The site on the target, a DUF3224 domain-containing protein, posed a problem of mixed chemistry. Its strands offered largely nonpolar surface, while the neighboring glycine-containing loops presented polar backbone, so a binder had to cover the former without leaving the latter short of hydrogen-bond partners. All structures and binding outcomes described here were computed, and none was measured.

Target sequence: MSENPRLPAACLLLALAVAGGVSPGARAAEPPSSPPPAREAPMTQHAQGLFDVKLSPLDLHDKAGGDARRGRMALDKTFHGDLDATGSGEMLTAAGDAQGSAGYVAIERVTGTLHGRSGSFALQHSGTLTRGTPELSITVVPDSGTGALAGISGRMTITISDGKHHYDFRYTLPQP

Starting 74-residue minibinder: MKSELSEEFKKEFEEIFDKYSKGVTTAKDVLKAIEKILSDERAQELAKEEGMTEDQFYLFVTIYFLTNGVKVDD

Folding the sequences together gives this model.
Amino acid sequence: MSENPRLPAACLLLALAVAGGVSPGARAAEPPSSPPPAREAPMTQHAQGLFDVKLSPLDLHDKAGGDARRGRMALDKTFHGDLDATGSGEMLTAAGDAQGSAGYVAIERVTGTLHGRSGSFALQHSGTLTRGTPELSITVVPDSGTGALAGISGRMTITISDGKHHYDFRYTLPQP
Amino acid sequence: MKSELSEEFKKEFEEIFDKYSKGVTTAKDVLKAIEKILSDERAQELAKEEGMTEDQFYLFVTIYFLTNGVKVDD
């Protein structure tokens, strides 16, 4: 029994492609393709915990000639909790002209255990502060998982509360 | 060659950041917090000890809000 018929009409409209108010026997032709029973999609899992982050300035490759508004930093993290791991990577940064405006991109590799499964994966970041308003995207680099984490996909969010840095990682793994 | 921030910088800057970022809930609060950190005499001293230029410190402080998960209400 389907739990909710909000299924997009994609399957429904298969049939009657020339649909405009004209469709004869909207469903007269039974589609020859009865799909095989669908296997259950990978379930999104949710990992939480605290992290520590350390940023360390590095020299730019091009030395930033007359553009002192760009930077490069090493990114090192330690994750505690459901993700018990370390992250290591780098970021590139740039400041905007307006106060409190800047952006960064980063790549880090996270190595350790996730809900007891050993392996690694990479995260990619894109973040902006726009006159004080933050926006941040942190997602798994496609096909970067190794070991028991092969095939991992997901998205991480981070927050700070009471001086503690929290992560919330929502991820999927392929079915066994 | 990677330059690692001193333990002194790491500890004291985190304390300064926590001091000025406490209770931040709006973009305006973030801007004020950045301004206060950049004006803080001890924070300036720490940055100079690490060899940061003023522009490098500005960028470091500004990005620190993102990487530490600061959020705002609209």
């Amino acid at each position: 029994m389907s739990e909710n018929p909000r299924l997009p009409a994609a399957c429904l409209l298969l049939a009657l492609a020339v649909a405009g108010g004209v469709s004869p026997g909207a469903r007269a032709a039974e589609p020859p393709s009865s799909p095989p029973p669908a296997r259950e999609a990978p379930m999104t899992q949710h990992a939480q915990g605290l992290f520590d982050v350390k940023l360390s300035p590095l020299d730019l490759h091009d030395k930033a000639g007359g553009d002192a508004r760009r930077g490069r930093m090493a990114l090192d993290k330690t994750f505690h909790g459901d993700l018990d791991a370390t992250g290591s990577g780098e970021m590139l940064t740039a400041a905007g002209d307006a106060q409190g405006s800047a952006g960064y991109v980063a790549i880090e590799r996270v190595t350790g255990t996730l809900h007891g499964r050993s392996g690694s994966f990479a995260l990619q970041h894109s973040g902006t502060l726009t006159r004080g308003t933050p926006e941040l995207s942190i997602t798994v680099v496609p096909d970067s998982g190794t070991g028991a984490l092969a095939g991992i996909s997901g998205r991480m969010t981070i927050t700070i509360s009471d001086g503690k840095h929290h992560y919330d990682f929502r991820y999927t793994l392929p079915q066994p | 060659m990677k330059s690692e921030l001193s333990e002194e910088f790491k500890k004291e800057f985190e304390e300064i950041f926590d001091k000025y970022s406490k209770g931040v809930t709006t973009a305006k609060d973030v801007l004020k917090a950045i301004e206060k950190i950049l004006s803080d005499e001890r924070a300036q001293e720490l940055a100079k000890e690490e060899g940061m230029t003023e522009d490098q410190f500005y960028l470091f402080v500004t990005i620190y809000f993102l990487t530490n998960g600061v959020k705002v209400d609209d």

Helix 4 of the binder lay across the strands, and the loop after it ran beside target Thr159 and Ile160. Each variant was compared with the reference, the best design up to that point. Mutations always refer to the binder.

The first variant combined E4L and V70L. Glu4 had grazed target Ser56, and Val70 had rested on target Ile160. The pair underperformed the starting design by a wide margin in silico. Leu4 reached target Pro57 and Leu70 stayed on Ile160, but binder Ile63 lost target Gly103 and Tyr104. A bulkier residue at 70 may have displaced helix 4, although neither mutation was tested alone.

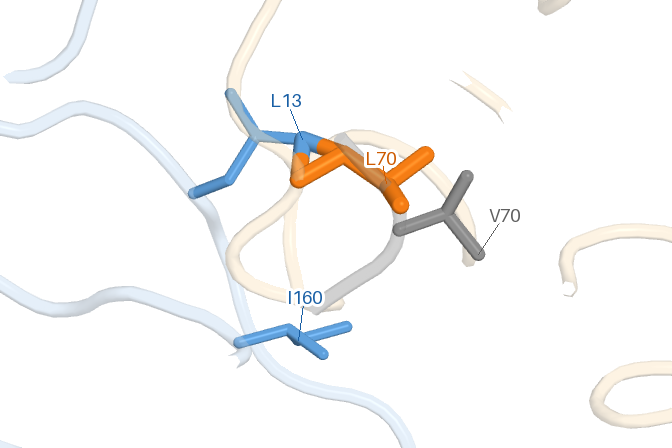
V70L is shown with target Leu13 and Ile160, with the old side chain gray, the new one orange and target residues blue. These views use one predicted model apiece and draw its polar contacts as dashes; the description keeps to bonds found in a majority of the models.

T62E and V70R came next, replacing the threonine against target Gly100 and Ala102 and the valine on target Ile160. The predicted effect was strongly negative. Glu62 hydrogen-bonded to the backbone of target Gly100 and Ser101, but Arg70 only skimmed target Pro134 and Ile160, and binder Thr67 left target Leu55. A long, charged side chain was probably a poor substitute for valine against a nonpolar partner.

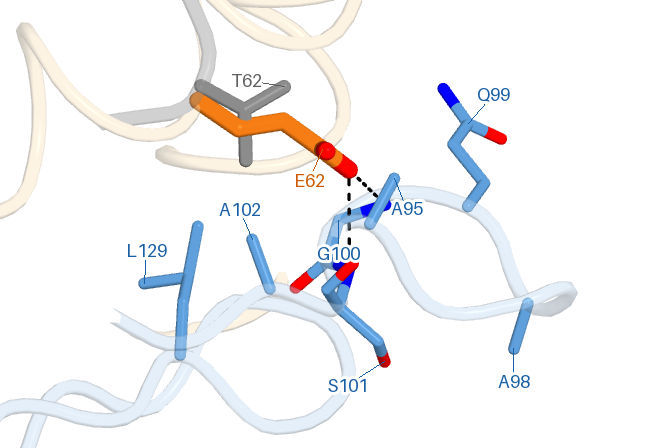
T62E is shown with the target segment from Ala98 to Ala102.

K10V and T62Q changed a lysine that had brushed target Lys54 and, again, the threonine beside target Gly100 and Ala102. This variant outperformed the start in silico and became the reference. Gln62 kept the packing and added hydrogen bonds to the backbone of Gly100 and Ser101, while Val10 had no stable target contact. The longer amide plausibly satisfied backbone beyond threonine's reach, though removing a positive charge near Lys54 may also have helped.

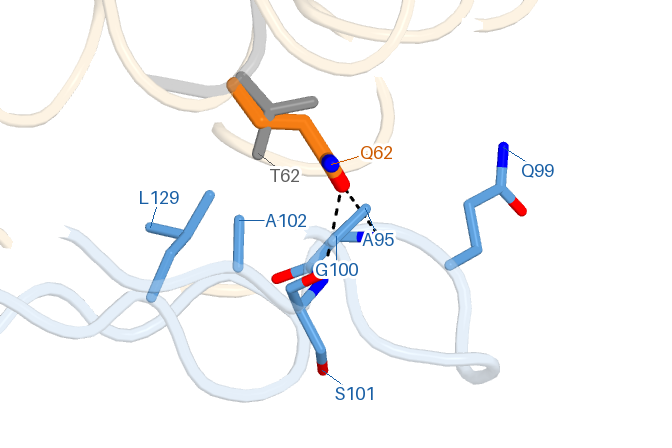
T62Q is shown with target Gln99, Gly100, Ser101 and Ala102.

M1L was paired with F17A. Met1 had made glancing contact with target Pro57, Leu58 and Asp59, and Phe17 with target Ile160. In silico, the variant fell far short of the reference. Leu1 settled on Pro57, Ala17 made no lasting contact, and binder Gln62 lost its bond to target Ser101. Removing the large ring from helix 1 may have loosened the binder's own core.

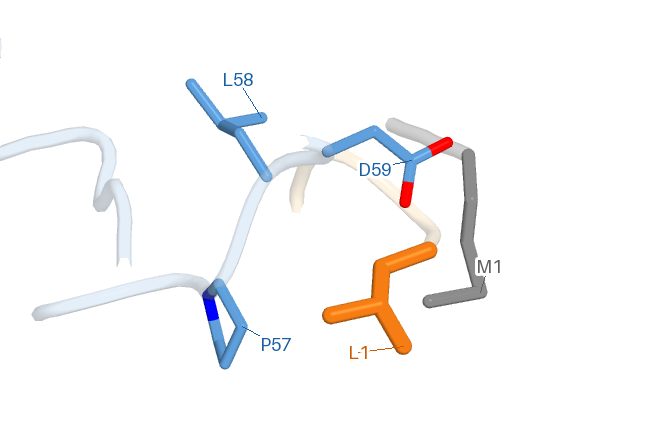
M1L is shown with target Pro57, Leu58 and Asp59.

Y58D and G69M replaced a tyrosine in light contact with the target around Ala95 and Gly100, and a glycine whose backbone bonded to that of target Ile160. A large negative effect was predicted. Asp58 had no stable partner, and Met69 lay against target Pro134, Leu136 and Ile158 without the backbone bond. Glycine may have allowed a loop shape that methionine could not adopt, but the loss of the tyrosine could also have contributed.

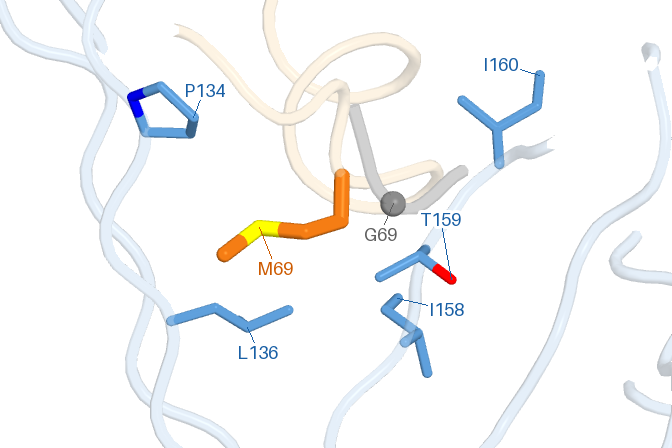
G69M is shown with target Pro134, Leu136, Ile158 and Ile160.

V10H and F60M altered a valine with no regular target contact and a phenylalanine seated on target Leu55 and Met73. Their predicted effect was positive, and both were carried forward. Met60 kept the same partners, and His10 met target Lys54. Binder Glu7 also formed a salt bridge with Lys54, and binder Tyr64 reached Leu55. Flexible methionine may have let the neighboring residues settle closer, but its share could not be separated from that of histidine.

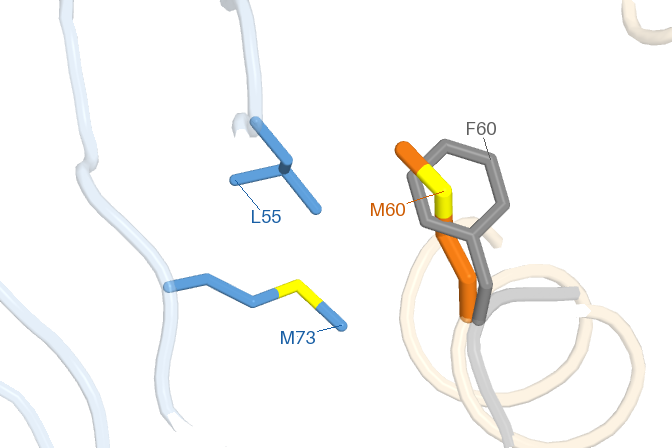
F60M is shown with target Leu55 and Met73.

In the A27S and T67V variant, the original alanine had touched target Gly132, and the threonine target Leu55 and Tyr104. Predicted performance was essentially unchanged, so the reference stood. Ser27 added target Thr133, whereas Val67 retained only Tyr104. Valine resembles threonine in shape, which suggested that the hydroxyl at 67 was dispensable.

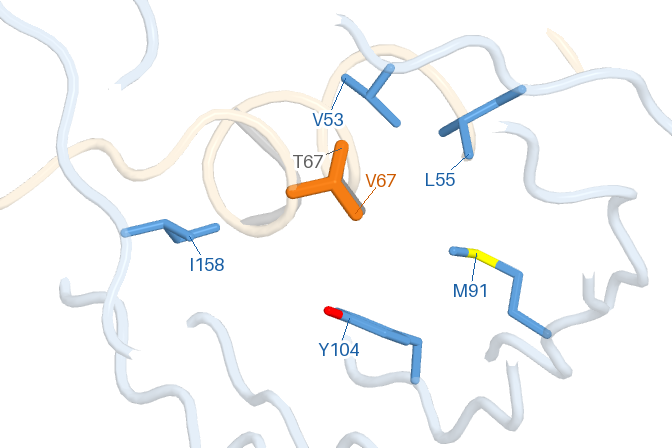
T67V is shown with target Val53, Leu55, Met91 and Tyr104.

M1E and D55E involved a terminal methionine with no persistent target contact and an aspartate against target Ala68. The predicted effect was neutral. Glu1 remained unengaged and Glu55 only grazed Ala68, implying that this peripheral contact mattered little.

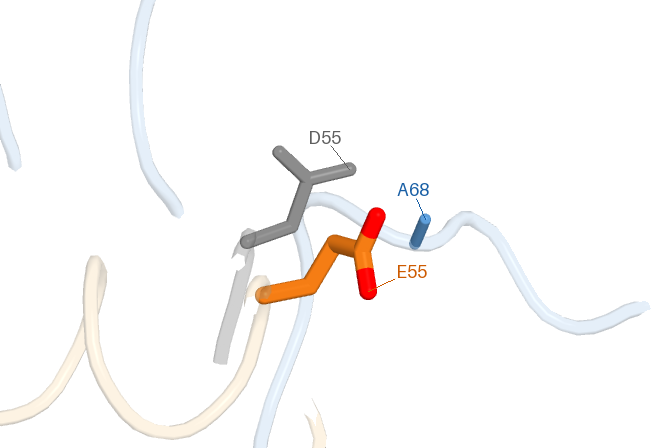
D55E is shown with target Ala68.

T67V then recurred with K71Q, changing the threonine on target Leu55 and Tyr104 and a lysine lying along target Thr159. The variant matched the reference in silico. Val67 touched target Val53 and Tyr104, while Gln71 kept Thr159 and bonded to the backbone of target Ile158. That bond may merely have replaced one with water.

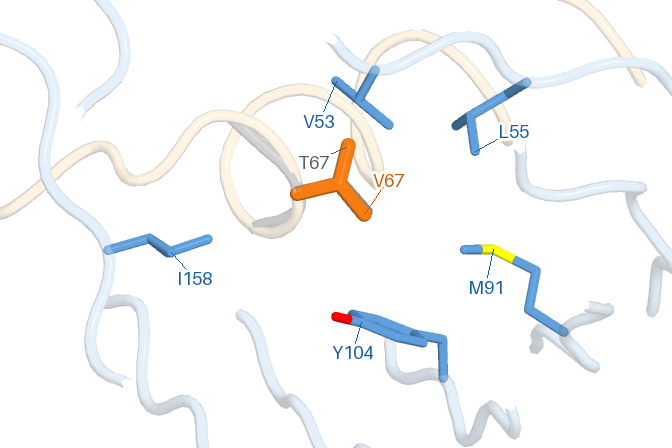
T67V is shown with target Val53, Leu55, Tyr104 and Ile158.

K2Q accompanied N68D. Lys2 had skimmed target Pro57, and Asn68 had both touched and hydrogen-bonded to target His165. No appreciable effect was predicted. Gln2 met target Leu58, and Asp68 stayed on His165 with a backbone hydrogen bond. The salt bridge from binder Glu7 disappeared while binder Tyr64 bonded to the backbone of target Leu55, so gains and losses may have canceled.

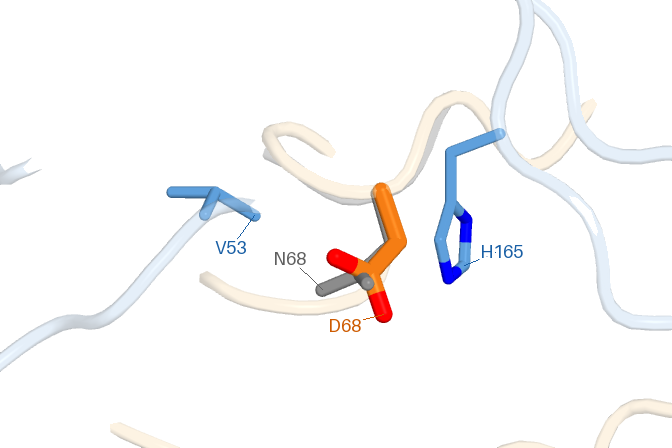
N68D is shown with target Val53 and His165.

A27S and K71Q were then combined, at the positions facing target Gly132 and Thr159. Together they performed about as well as the reference in silico. Ser27 again reached target Thr133, and Gln71 again bonded to target Ile158, but these extra contacts apparently added little.

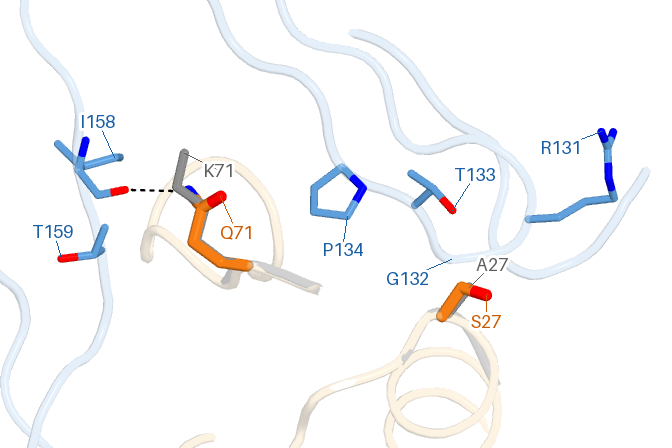
A27S and K71Q are shown with target Gly132, Thr133, Ile158 and Thr159.

A27W and I63L replaced the alanine beside target Gly132 and an isoleucine on target Thr93 and Tyr104. This variant underperformed in silico. Trp27 gained no new partner, while Leu63 extended to target Met73 and Met91, and binder Gln62 lost target Ala102. Either the bulky indole or leucine's different branching may have shifted the binder.

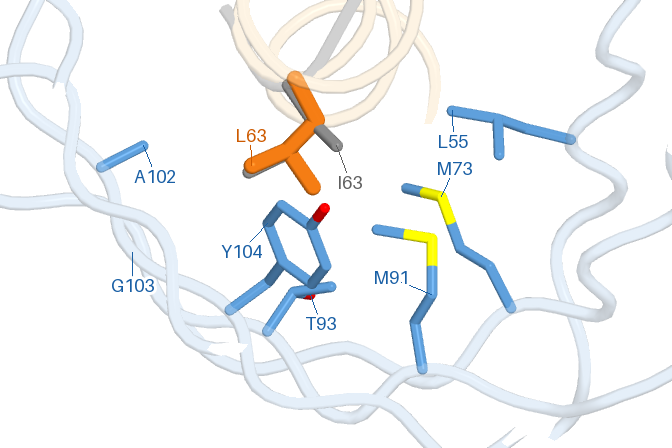
I63L is shown with target Met73, Met91, Thr93 and Tyr104.

F17Y and L66F enlarged a phenylalanine marginally in contact with target Ile160 and a leucine nestled among target Tyr104, Gly127, Thr128, Leu129 and Pro134. The effect was predicted to be sharply negative. Tyr17 reached target His165, and Phe66 gained target Ala102 and Gly103 but left Pro134. Binder Thr67 lost Tyr104, and binder Val70 lost Ile160. The ring at 66 may have pried up the end of helix 4, although the new hydroxyl at 17 could also have been disruptive.

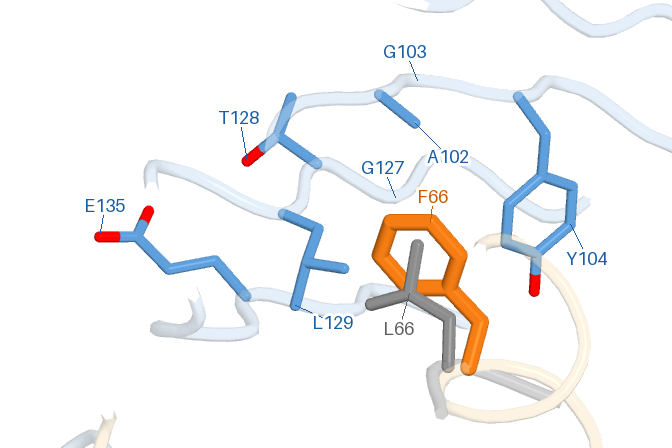
L66F is shown with target Ala102 to Tyr104 and Gly127 to Leu129.

K19Y and K71Q changed one lysine without a stable target contact and another on target Thr159. The predicted effect was negligible. Tyr19 found no partner either, and Gln71 repeated its bond to the backbone of target Ile158, again without evident benefit.

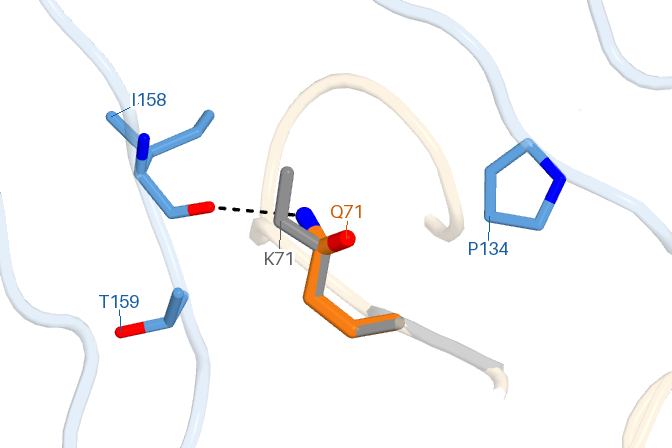
K71Q is shown with target Pro134, Ile158 and Thr159.

A27S was also tested with Q62E. Ala27 had adjoined target Gly132, and Gln62 had bonded to the backbone of target Gly100 and Ser101. The variant ran level with the reference in silico. Ser27 added target Thr133, and Glu62 kept the bond to Gly100 but not to Ser101. Glutamate thus seemed tolerated here, pointing to V70R as the likelier liability in the earlier pairing with T62E.

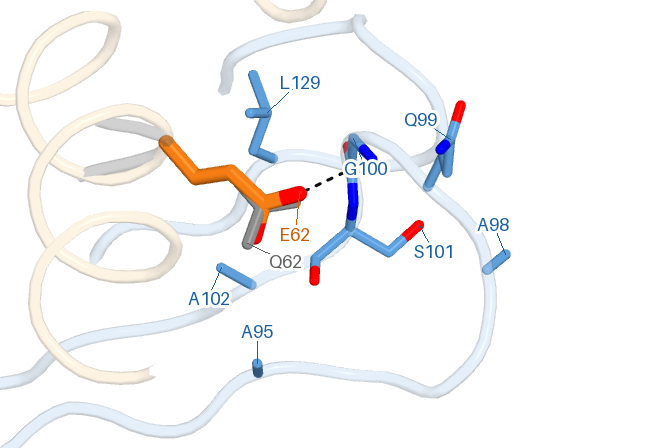
Q62E is shown with target Gln99, Gly100, Ser101 and Ala102.

The best design overall came from the V10H and F60M variant and differed from the start by K10H, F60M and T62Q. It outperformed the start in silico, with a confidently predicted interface.

Final design: MKSELSEEFHKEFEEIFDKYSKGVTTAKDVLKAIEKILSDERAQELAKEEGMTEDQFYLMVQIYFLTNGVKVDD

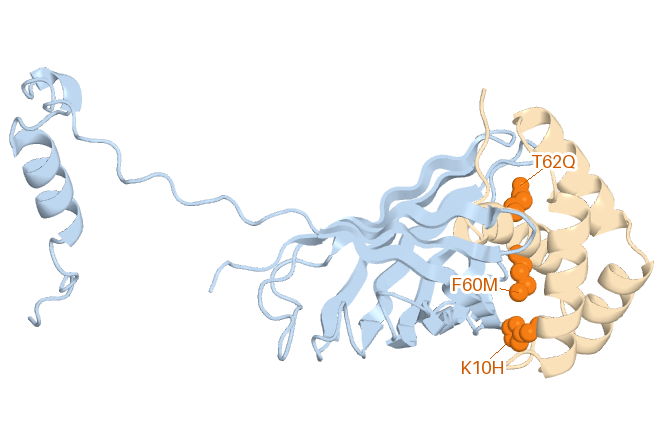
The final complex is shown with the target pale blue, the binder pale orange and the side chains that differ from the start as orange spheres.

The predictions favored a binder with moderately sized nonpolar side chains on helix 4: Leu59 against target Thr93 to Ala95, Met60 on target Leu55 and Met73, and Ile63 and Leu66 on target Tyr104 and its neighbors. Binder position 62 suited a long polar side chain, glutamine or glutamate, able to reach the backbone at target Gly100. The preferred designs kept Gly69 and Val70 against target Ile160, and the best placed His10 and Glu7 beside target Lys54. Conservative changes at binder positions 27, 55, 67, 68 and 71 were roughly neutral. Since mutations came in pairs, the cautions remained inferences: avoid added bulk at 66 or 70, charge at 70, a large residue at 27, reshaping Ile63, and replacing Phe17, Tyr58 or Gly69.